# Mutating a nanobody against a halobacterial UspA domain protein

Our target is a UspA domain protein from Halobacteria, with this sequence: MVVVAAVDRSDHAKQVVKQGETLAKQFDDELHILHIISRSEFRNLQRENIDRNDEAIDMESIREFAAKQAEKAAEDIEGPYETVGRVGDASSDVVSYAKKHAARYIVIGGRKRSPAGKAVFGSTAQSILLNSESPVISIIKDES

Our starting nanobody, numbered sequentially along its chain, is: EVQLVESGGGLVQAGGSLRLSCVASGINIEDSSMAWYRQPPGNERDWVATIGLDKAKYADSVKGRFTVSRDNAKNTLYLQMNSLEPEDTATYYCWDRFKRIWGQGTLVTVSS

Here is the predicted structure of the unmutated complex.
């Protein structure tokens, strides 16, 4: 089976991937690390590339850029793993990817924040939690 | 067209060394994540090593004996295999993880 680690480009992504690796090894599963670039983020990257290189980025190059971000998140694990980059809606693309691969778990990040030290999930993480058919494991970053 | 072509396999005695090469064409391996896998006779394909963006990573069974590297000028991935054991006998494949392309494989036989 597959363990899906869904990562953003934050420092916390490495902790998400590390926990995904632990689970994948324990179950003898494949680890797949996903990074999804949103449409608005894609437009920003296009704008930056036109400004810098006077050239639009093709879709294959954007997917590879996204896969590179997932690869950076894997810096501190050994392997094996796969990295997957996509452009689209992060929550729906993670959920559908996990369903297609019959994922045992989806691993995502979250933060503990004031006022009561409760975990805080962004809209993407909340949507994954609510819509996933696979069990979801959230790795909460302590903001100390 | 994208191709990965392995070479350097052969017959070697236990304790010996081999250096495998994987020449890429149609892609630039400098910005990619490349891996070596091996398939022992009658078994599944096993991960051996990855050379990612910054770091090389190894399976426990080969750590300290095998070294993965790349020569960007030659667009070539290498696997240096030292202190070879009979259990290292397999067909070795290179794999481009971003393009999801396999090479054809090169056979390594380690005799005791």
């Amino acid at each position: 089976m597959v363990v899906v680690a869904a990562v953003d480009r934050s420092d916390h992504a490495k902790q998400v991937v590390k926990q995904g690796e632990t689970l994948a090894k324990q179950f003898d599963d494949e680890l797949h690390i996903l990074h999804i670039i949103s449409r608005s983020e894609f437009r920003n990257l296009q704008r930056e590339n036109i400004d810098r290189n006077d050239e639009a980025i093709d879709m294959e190059s954007i997917r590879e850029f996204a896969a590179k971000q997932a690869e950076k998140a894997a810096e501190d694990i050994e392997g094996p793993y796969e990295t997957v980059g996509r452009v689209g809606d992060a929550s729906s693309d993670v959920v559908s990817y996990a369903k297609k691969h019959a994922a045992r778990y989806i691993v995502i990040g979250g933060r503990k924040r004031s006022p009561a030290g409760k975990a805080v999930f962004g809209s993407t993480a909340q949507s994954i939690l609510l819509n996933s058919e696979s069990p979801v494991i959230s790795i909460i970053k302590d903001e100390s | 067209e994208v191709q990965l072509v392995e070479s350097g396999g052969g017959l070697v005695q236990a304790g010996g060394s081999l250096r495998l090469s994987c020449v890429a064409s149609g892609i630039n391996i400098e910005d990619s994540s490349m891996a070596w896998y091996r398939q022992p006779p009658g078994n599944e394909r096993d991960w051996v090593a990855t050379i990612g963006l910054d770091k090389a990573k190894y399976a426990d069974s080969v750590k300290g004996r095998f070294t993965v590297s790349r020569d960007n000028a030659k667009n070539t991935l290498y696997l240096q295999m030292n202190s070879l054991e009979p259990e290292d006998t397999a067909t070795y494949y290179c794999w481009d993880r971003f393009k999801r392309i396999w090479g054809q494989g090169t056979l390594v036989t380690v005799s005791s």

Every structure and binding effect here is computed, so treat each as a presumably reasonable guess and not as a measurement.

## K57->N + K99->R

Our first candidate changes two binder lysines. K57, in CDR2, hydrogen-bonds to target Y81 and the backbone of A74 and I77, and lies against I77 and E78. K99, in CDR3, rests on target E64 and forms a salt bridge with it.

The predicted verdict on K57->N + K99->R is sharply reduced binding. No reliable complex emerges. Asparagine may be too short to reach the lysine's partners, but we cannot separate the two mutations. The starting design remains the current lead.

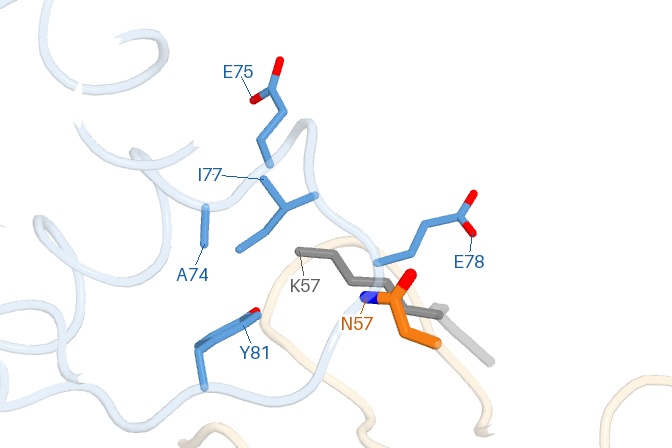
K57->N near target A74, E75, I77, E78 and Y81, with the old side chain gray, the new one orange and the target's residues blue. Throughout, dashed lines are the polar contacts of just the one model drawn; the description keeps to bonds found in a majority of the models.

## S33->E

Next comes binder S33, in CDR1, whose hydroxyl hydrogen-bonds to target E71.

When we examine binding for S33->E, the computed result is a large loss relative to the current lead. The new contacts are uncertain, but a longer, negative side chain would probably repel the glutamate that serine used to bind.

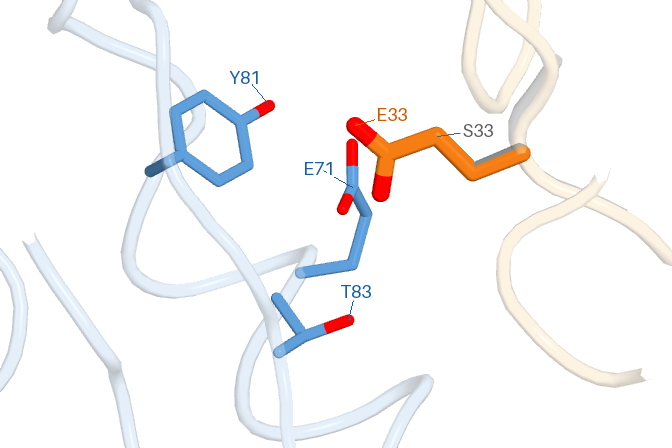
S33->E laid onto the earlier pose, beside target E71, Y81 and T83.

## W95->E

Binder W95, in CDR3, only grazes target E82.

Per the model, W95->E probably impairs recognition severely, and the nanobody can no longer be placed with confidence. So slight a contact hardly explains this. Perhaps the new charge repels E82, or perhaps the tryptophan supports the shape of CDR3.

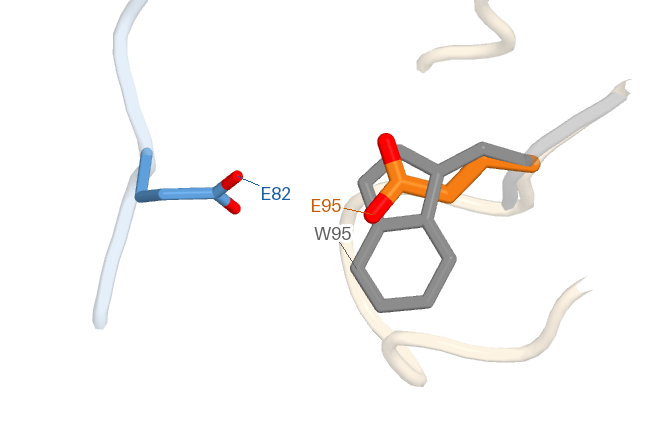
W95->E superimposed on the earlier pose, near target E82.

## R97->K

Further along CDR3, R97 forms a salt bridge with target E71, leans on Y81 and hydrogen-bonds to the Y81 backbone.

With R97->K, the modelled complex seems far more loosely bound, and its geometry is unresolved. Lysine keeps the charge, so charge alone appears insufficient here. It may lack the hydrogen-bonding geometry that a flat polar end group provides.

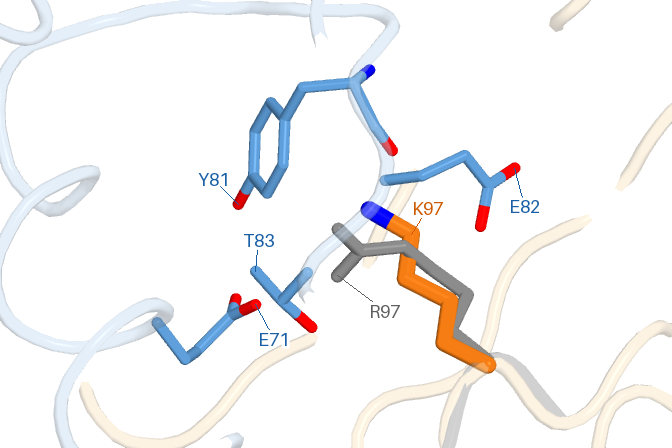
R97->K laid onto the earlier pose, among target E71, Y81, E82 and T83.

## K55->R

In CDR2, K55 lies against target E75 and pairs with the charge of D76.

The verdict on K55->R is reduced predicted binding. We have no trustworthy arrangement to inspect, so contacts cannot tell us why. Arginine's broader tip may simply fit less well.

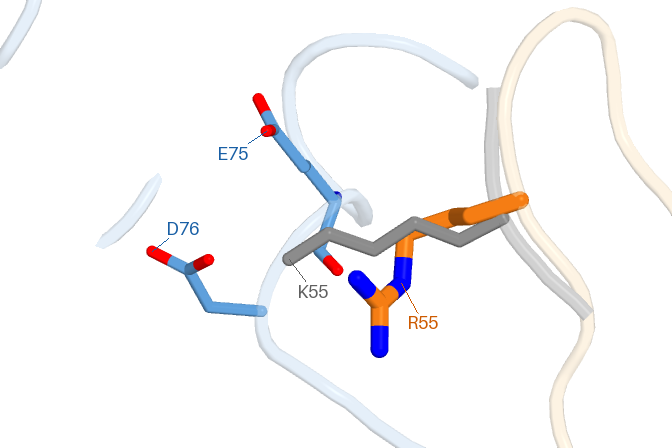
K55->R superimposed on the earlier pose, next to target E75 and D76.

## D31->Y + R100->M

This candidate removes two charges from the binder. D31, in CDR1, only brushes target K68, while R100, in CDR3, makes a salt bridge with target E82.

For D31->Y + R100->M, computed binding falls far below that of the current lead, with no dependable docking. Methionine cannot keep the salt bridge, which is a plausible cause, though the bulky tyrosine may contribute too.

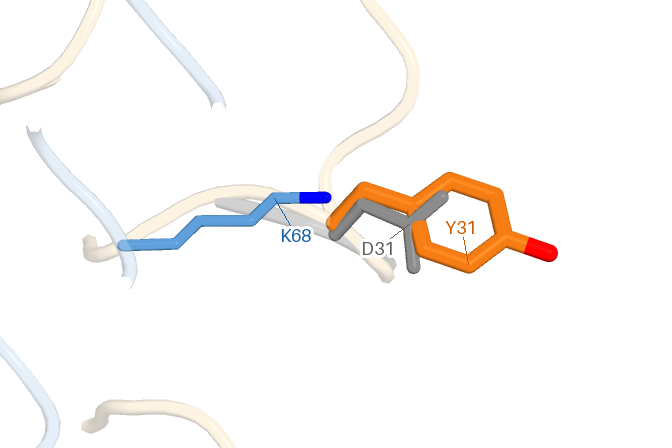
D31->Y laid onto the earlier pose, beside target K68.

## K99->Q

We return to binder K99, the salt-bridge partner of target E64, and change it alone.

According to the model, K99->Q probably weakens recognition. Where the glutamine sits is unclear. It is polar but neutral, so the loss suggests that a positive charge is useful opposite E64.

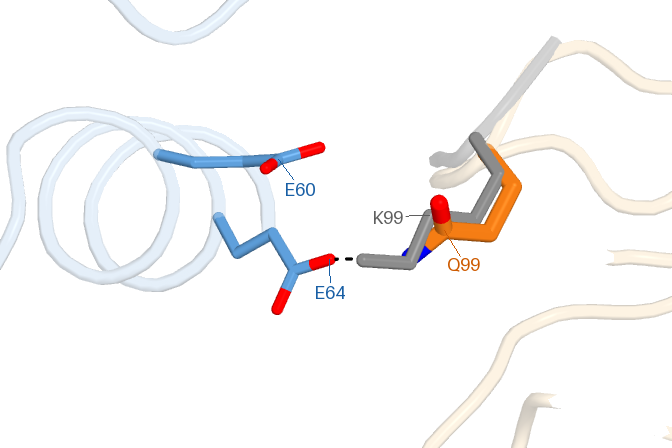
K99->Q, shown with target E60 and E64.

## R100->G

Now we strip the side chain from binder R100, which pairs with target E82.

With R100->G, the predicted complex looks much looser and has no well-defined orientation. Glycine gives up the salt bridge and may make the loop floppier. Like the methionine candidate, this is consistent with a need for positive charge here.

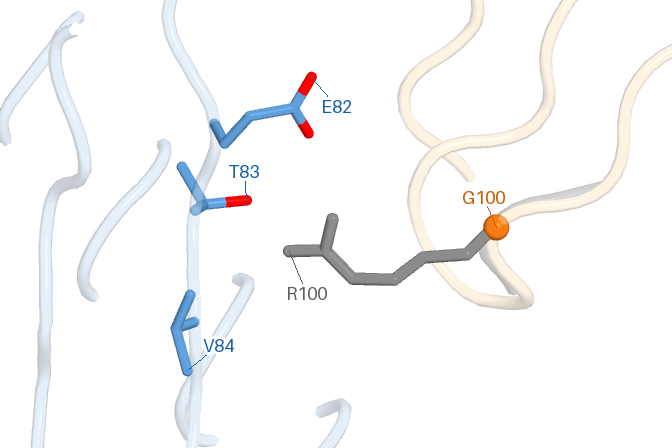
R100->G superimposed on the earlier pose, near target E82, T83 and V84.

## S33->T

Back at binder S33, we keep the hydroxyl that bonds to target E71 and add a methyl group.

The computed verdict on S33->T is greatly reduced binding. Again the placement is unreliable. Since both threonine and glutamate fare badly, we can infer that this spot has little room for anything larger than serine.

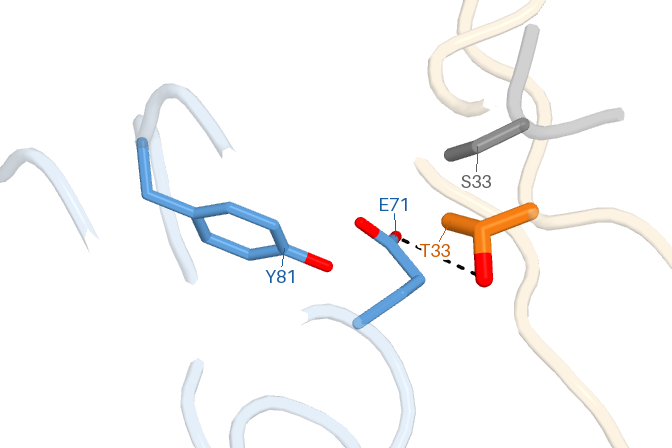
S33->T, shown with target E71 and Y81.

## F98->K

The ring of F98, in CDR3, lies across A67, K68 and E71 on a target helix.

Examining F98->K, we find a large predicted loss against the current lead, which is still our starting design. No convincing binding mode appears. Lysine probably cannot replace the ring's broad packing surface, and its charge may be unwelcome near target K68.

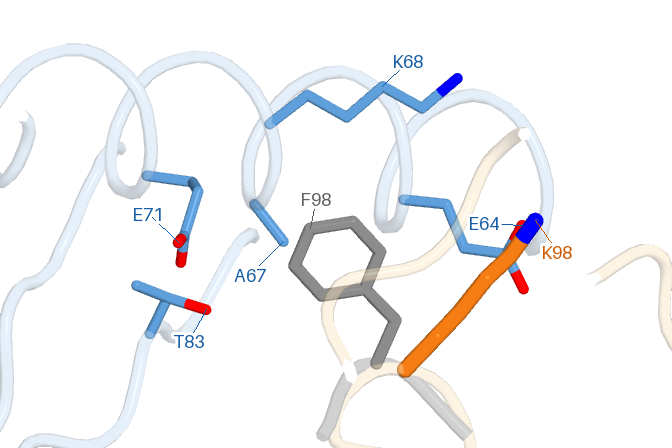
F98->K laid onto the earlier pose, among target E64, A67, K68, E71 and T83.

## R97->Q

Here we put a neutral amide in place of binder R97, which bridges to target E71 and holds Y81 through packing and a backbone hydrogen bond.

Per the model, R97->Q probably enhances recognition greatly, and this candidate becomes the current lead.

Q97 gives up the salt bridge, keeps the bond to the Y81 backbone and settles against target E82 and T83. Binder S33 and R100 gain packing against target E71 and E82, respectively, while binder K57 loses its hydrogen bond to Y81. The shorter amide seems to suit this target strand, offering a flat hydrogen-bonding group that lysine lacks.

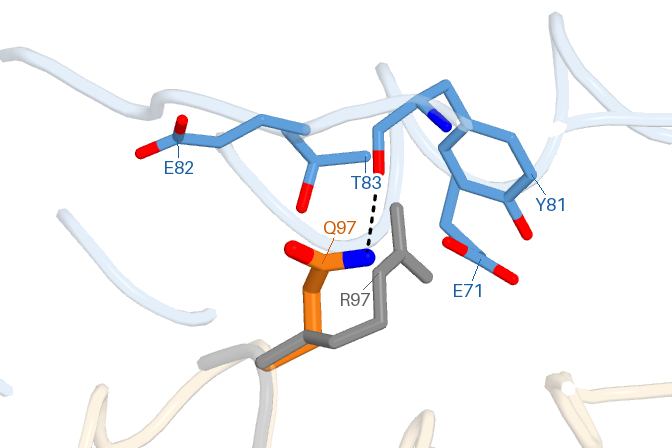
R97->Q, surrounded by target E71, Y81, E82 and T83.

## R100->K

In the current lead, binder R100 rests on target E82, forms a salt bridge with it and hydrogen-bonds to the T83 backbone.

With R100->K, the modelled complex seems about as tightly bound, so the mutation is not carried forward. K100 keeps both polar interactions, though not the packing on E82. Apparently either positive side chain can serve in this setting.

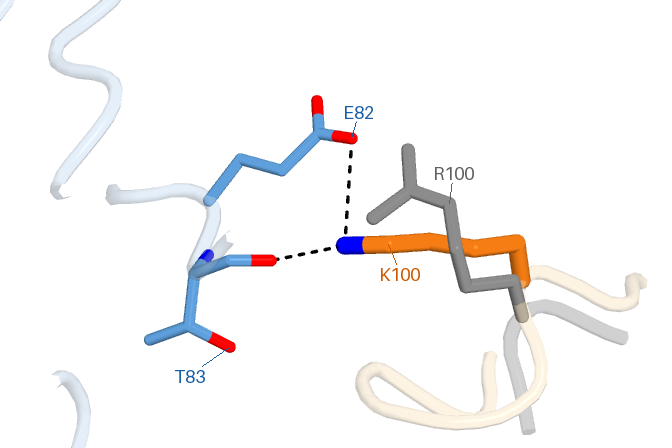
R100->K, beside target E82 and T83.

## M34->L + D54->V

Binder M34, in CDR1, has no lasting contact with the target. D54, in CDR2, holds its negative charge close to that of target E75.

The verdict on M34->L + D54->V is improved predicted binding, and both mutations join Q97 in the current lead.

L34 still makes no stable contact, while V54 nestles against target E71, K72, A74 and E75. The backbone of binder L53 gains a hydrogen bond to E71, and binder K57 gains one to the E75 backbone. In exchange, the binder loses the packing of S33 on E71 and L53 on K72, and the salt bridge from K55 to D76. Trading repulsion for nonpolar packing is the likely benefit, but no candidate isolates either mutation.

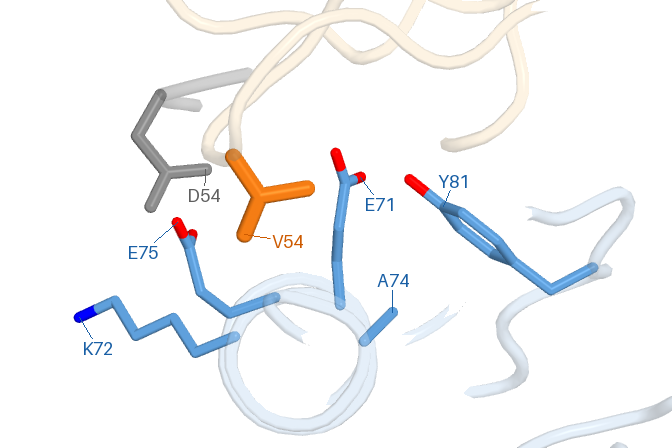
D54->V, shown with target E71, K72, A74, E75 and Y81.

## L53->E

Next door, binder L53 now touches target K68 and E71, and its backbone hydrogen-bonds to E71.

When we examine L53->E, the computed result is a loss relative to the current lead. E53 still lies on K68 and adds a salt bridge to it, and binder K63 gains one with target E78. However, position 53 loses its hold on E71. The new charge pairs seem not to repay the loss of leucine's fit against the helix.

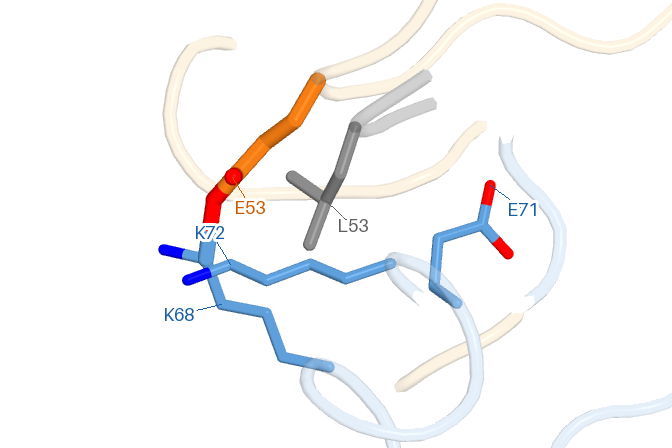
L53->E, near target K68, E71 and K72.

## Q97->R

This candidate restores the original residue at binder position 97. In the current lead, Q97 lies along target Y81, E82 and T83 and hydrogen-bonds to the T83 backbone.

The model says Q97->R probably impairs recognition heavily, so glutamine stays. Arginine recovers its E71 salt bridge and Y81 backbone bond but leaves E82 and T83. Elsewhere, the backbone of binder D31 bonds to target K68, and binder K63 pairs with target E78. Meanwhile E71 loses its bond to the binder's L53 backbone and its packing with V54. Arginine may be engaging E71 at the expense of both CDR2 and the fit along the strand.

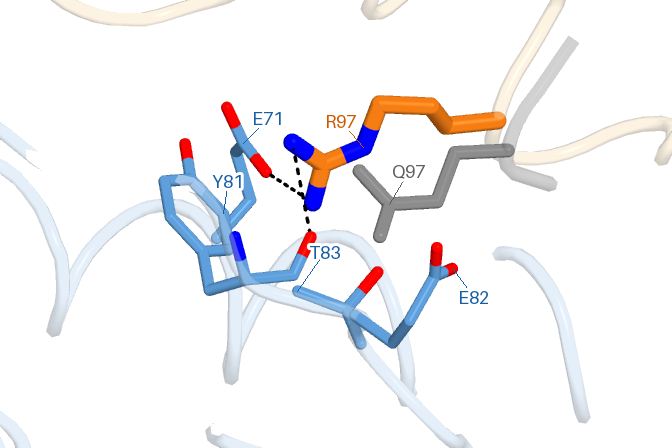
Q97->R, among target E71, Y81, E82 and T83.

## R100->K alongside L34 and V54

We revisit binder R100, whose only contact in the current lead is the salt bridge to target E82.

With R100->K, the predicted complex now seems more tightly bound, and we keep the mutation. K100 preserves the salt bridge and adds a hydrogen bond to the target's T83 backbone. In the earlier comparison arginine already makes that bond, which may explain why the same mutation is neutral there and helpful here.

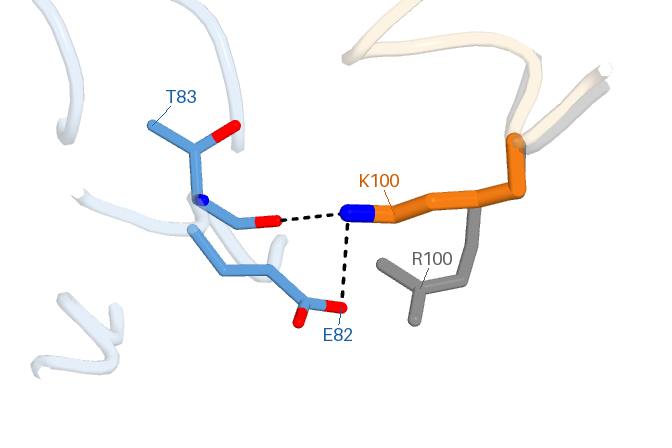
R100->K, shown with target E82 and T83.

## M34->L + D54->V + R97->Q + R100->K

These mutations together give our best design, with a confidently modelled interface and far better predicted binding than the start. Its sequence is: EVQLVESGGGLVQAGGSLRLSCVASGINIEDSSLAWYRQPPGNERDWVATIGLVKAKYADSVKGRFTVSRDNAKNTLYLQMNSLEPEDTATYYCWDQFKKIWGQGTLVTVSS

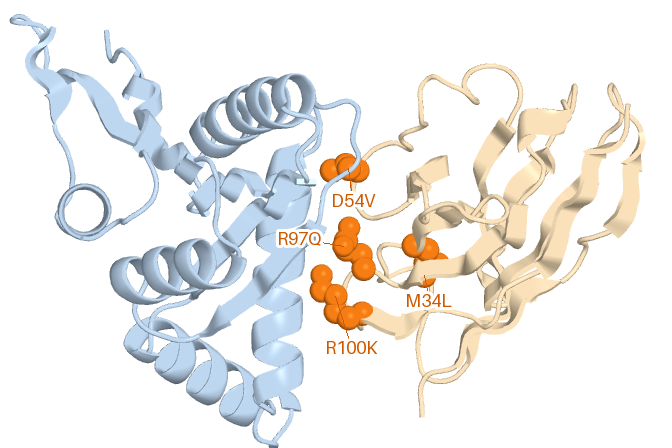
The whole final complex, with the target pale blue, the binder pale orange and the side chains that differ from the start as orange spheres.

So what does this target want? It presents a largely acidic helix, loop and strand, and the predictions favor positive charge at particular places: binder K99 opposite target E64, and K100 opposite E82. At binder position 97, they prefer a neutral glutamine that follows the strand and bonds to its backbone.

Along the helix, they favor a small serine at binder position 33 for target E71, with nonpolar packing from F98, L53 and V54, the last tested only together with L34. At the target loop, the model retains binder K57 bonding to the backbone of A74, E75 and I77, and binder W47 covering G79 and P80, although neither is tested alone.

The predictions argue against acidic residues at binder positions 33, 53 and 95, and probably 54. They also disfavor extra bulk at 33, arginine at 55, lysine in place of the ring at 98, and removing the charge at 99 or 100. Finally, they disfavor both lysine and arginine at 97: even on this acidic surface, a close fit can be worth more than another salt bridge.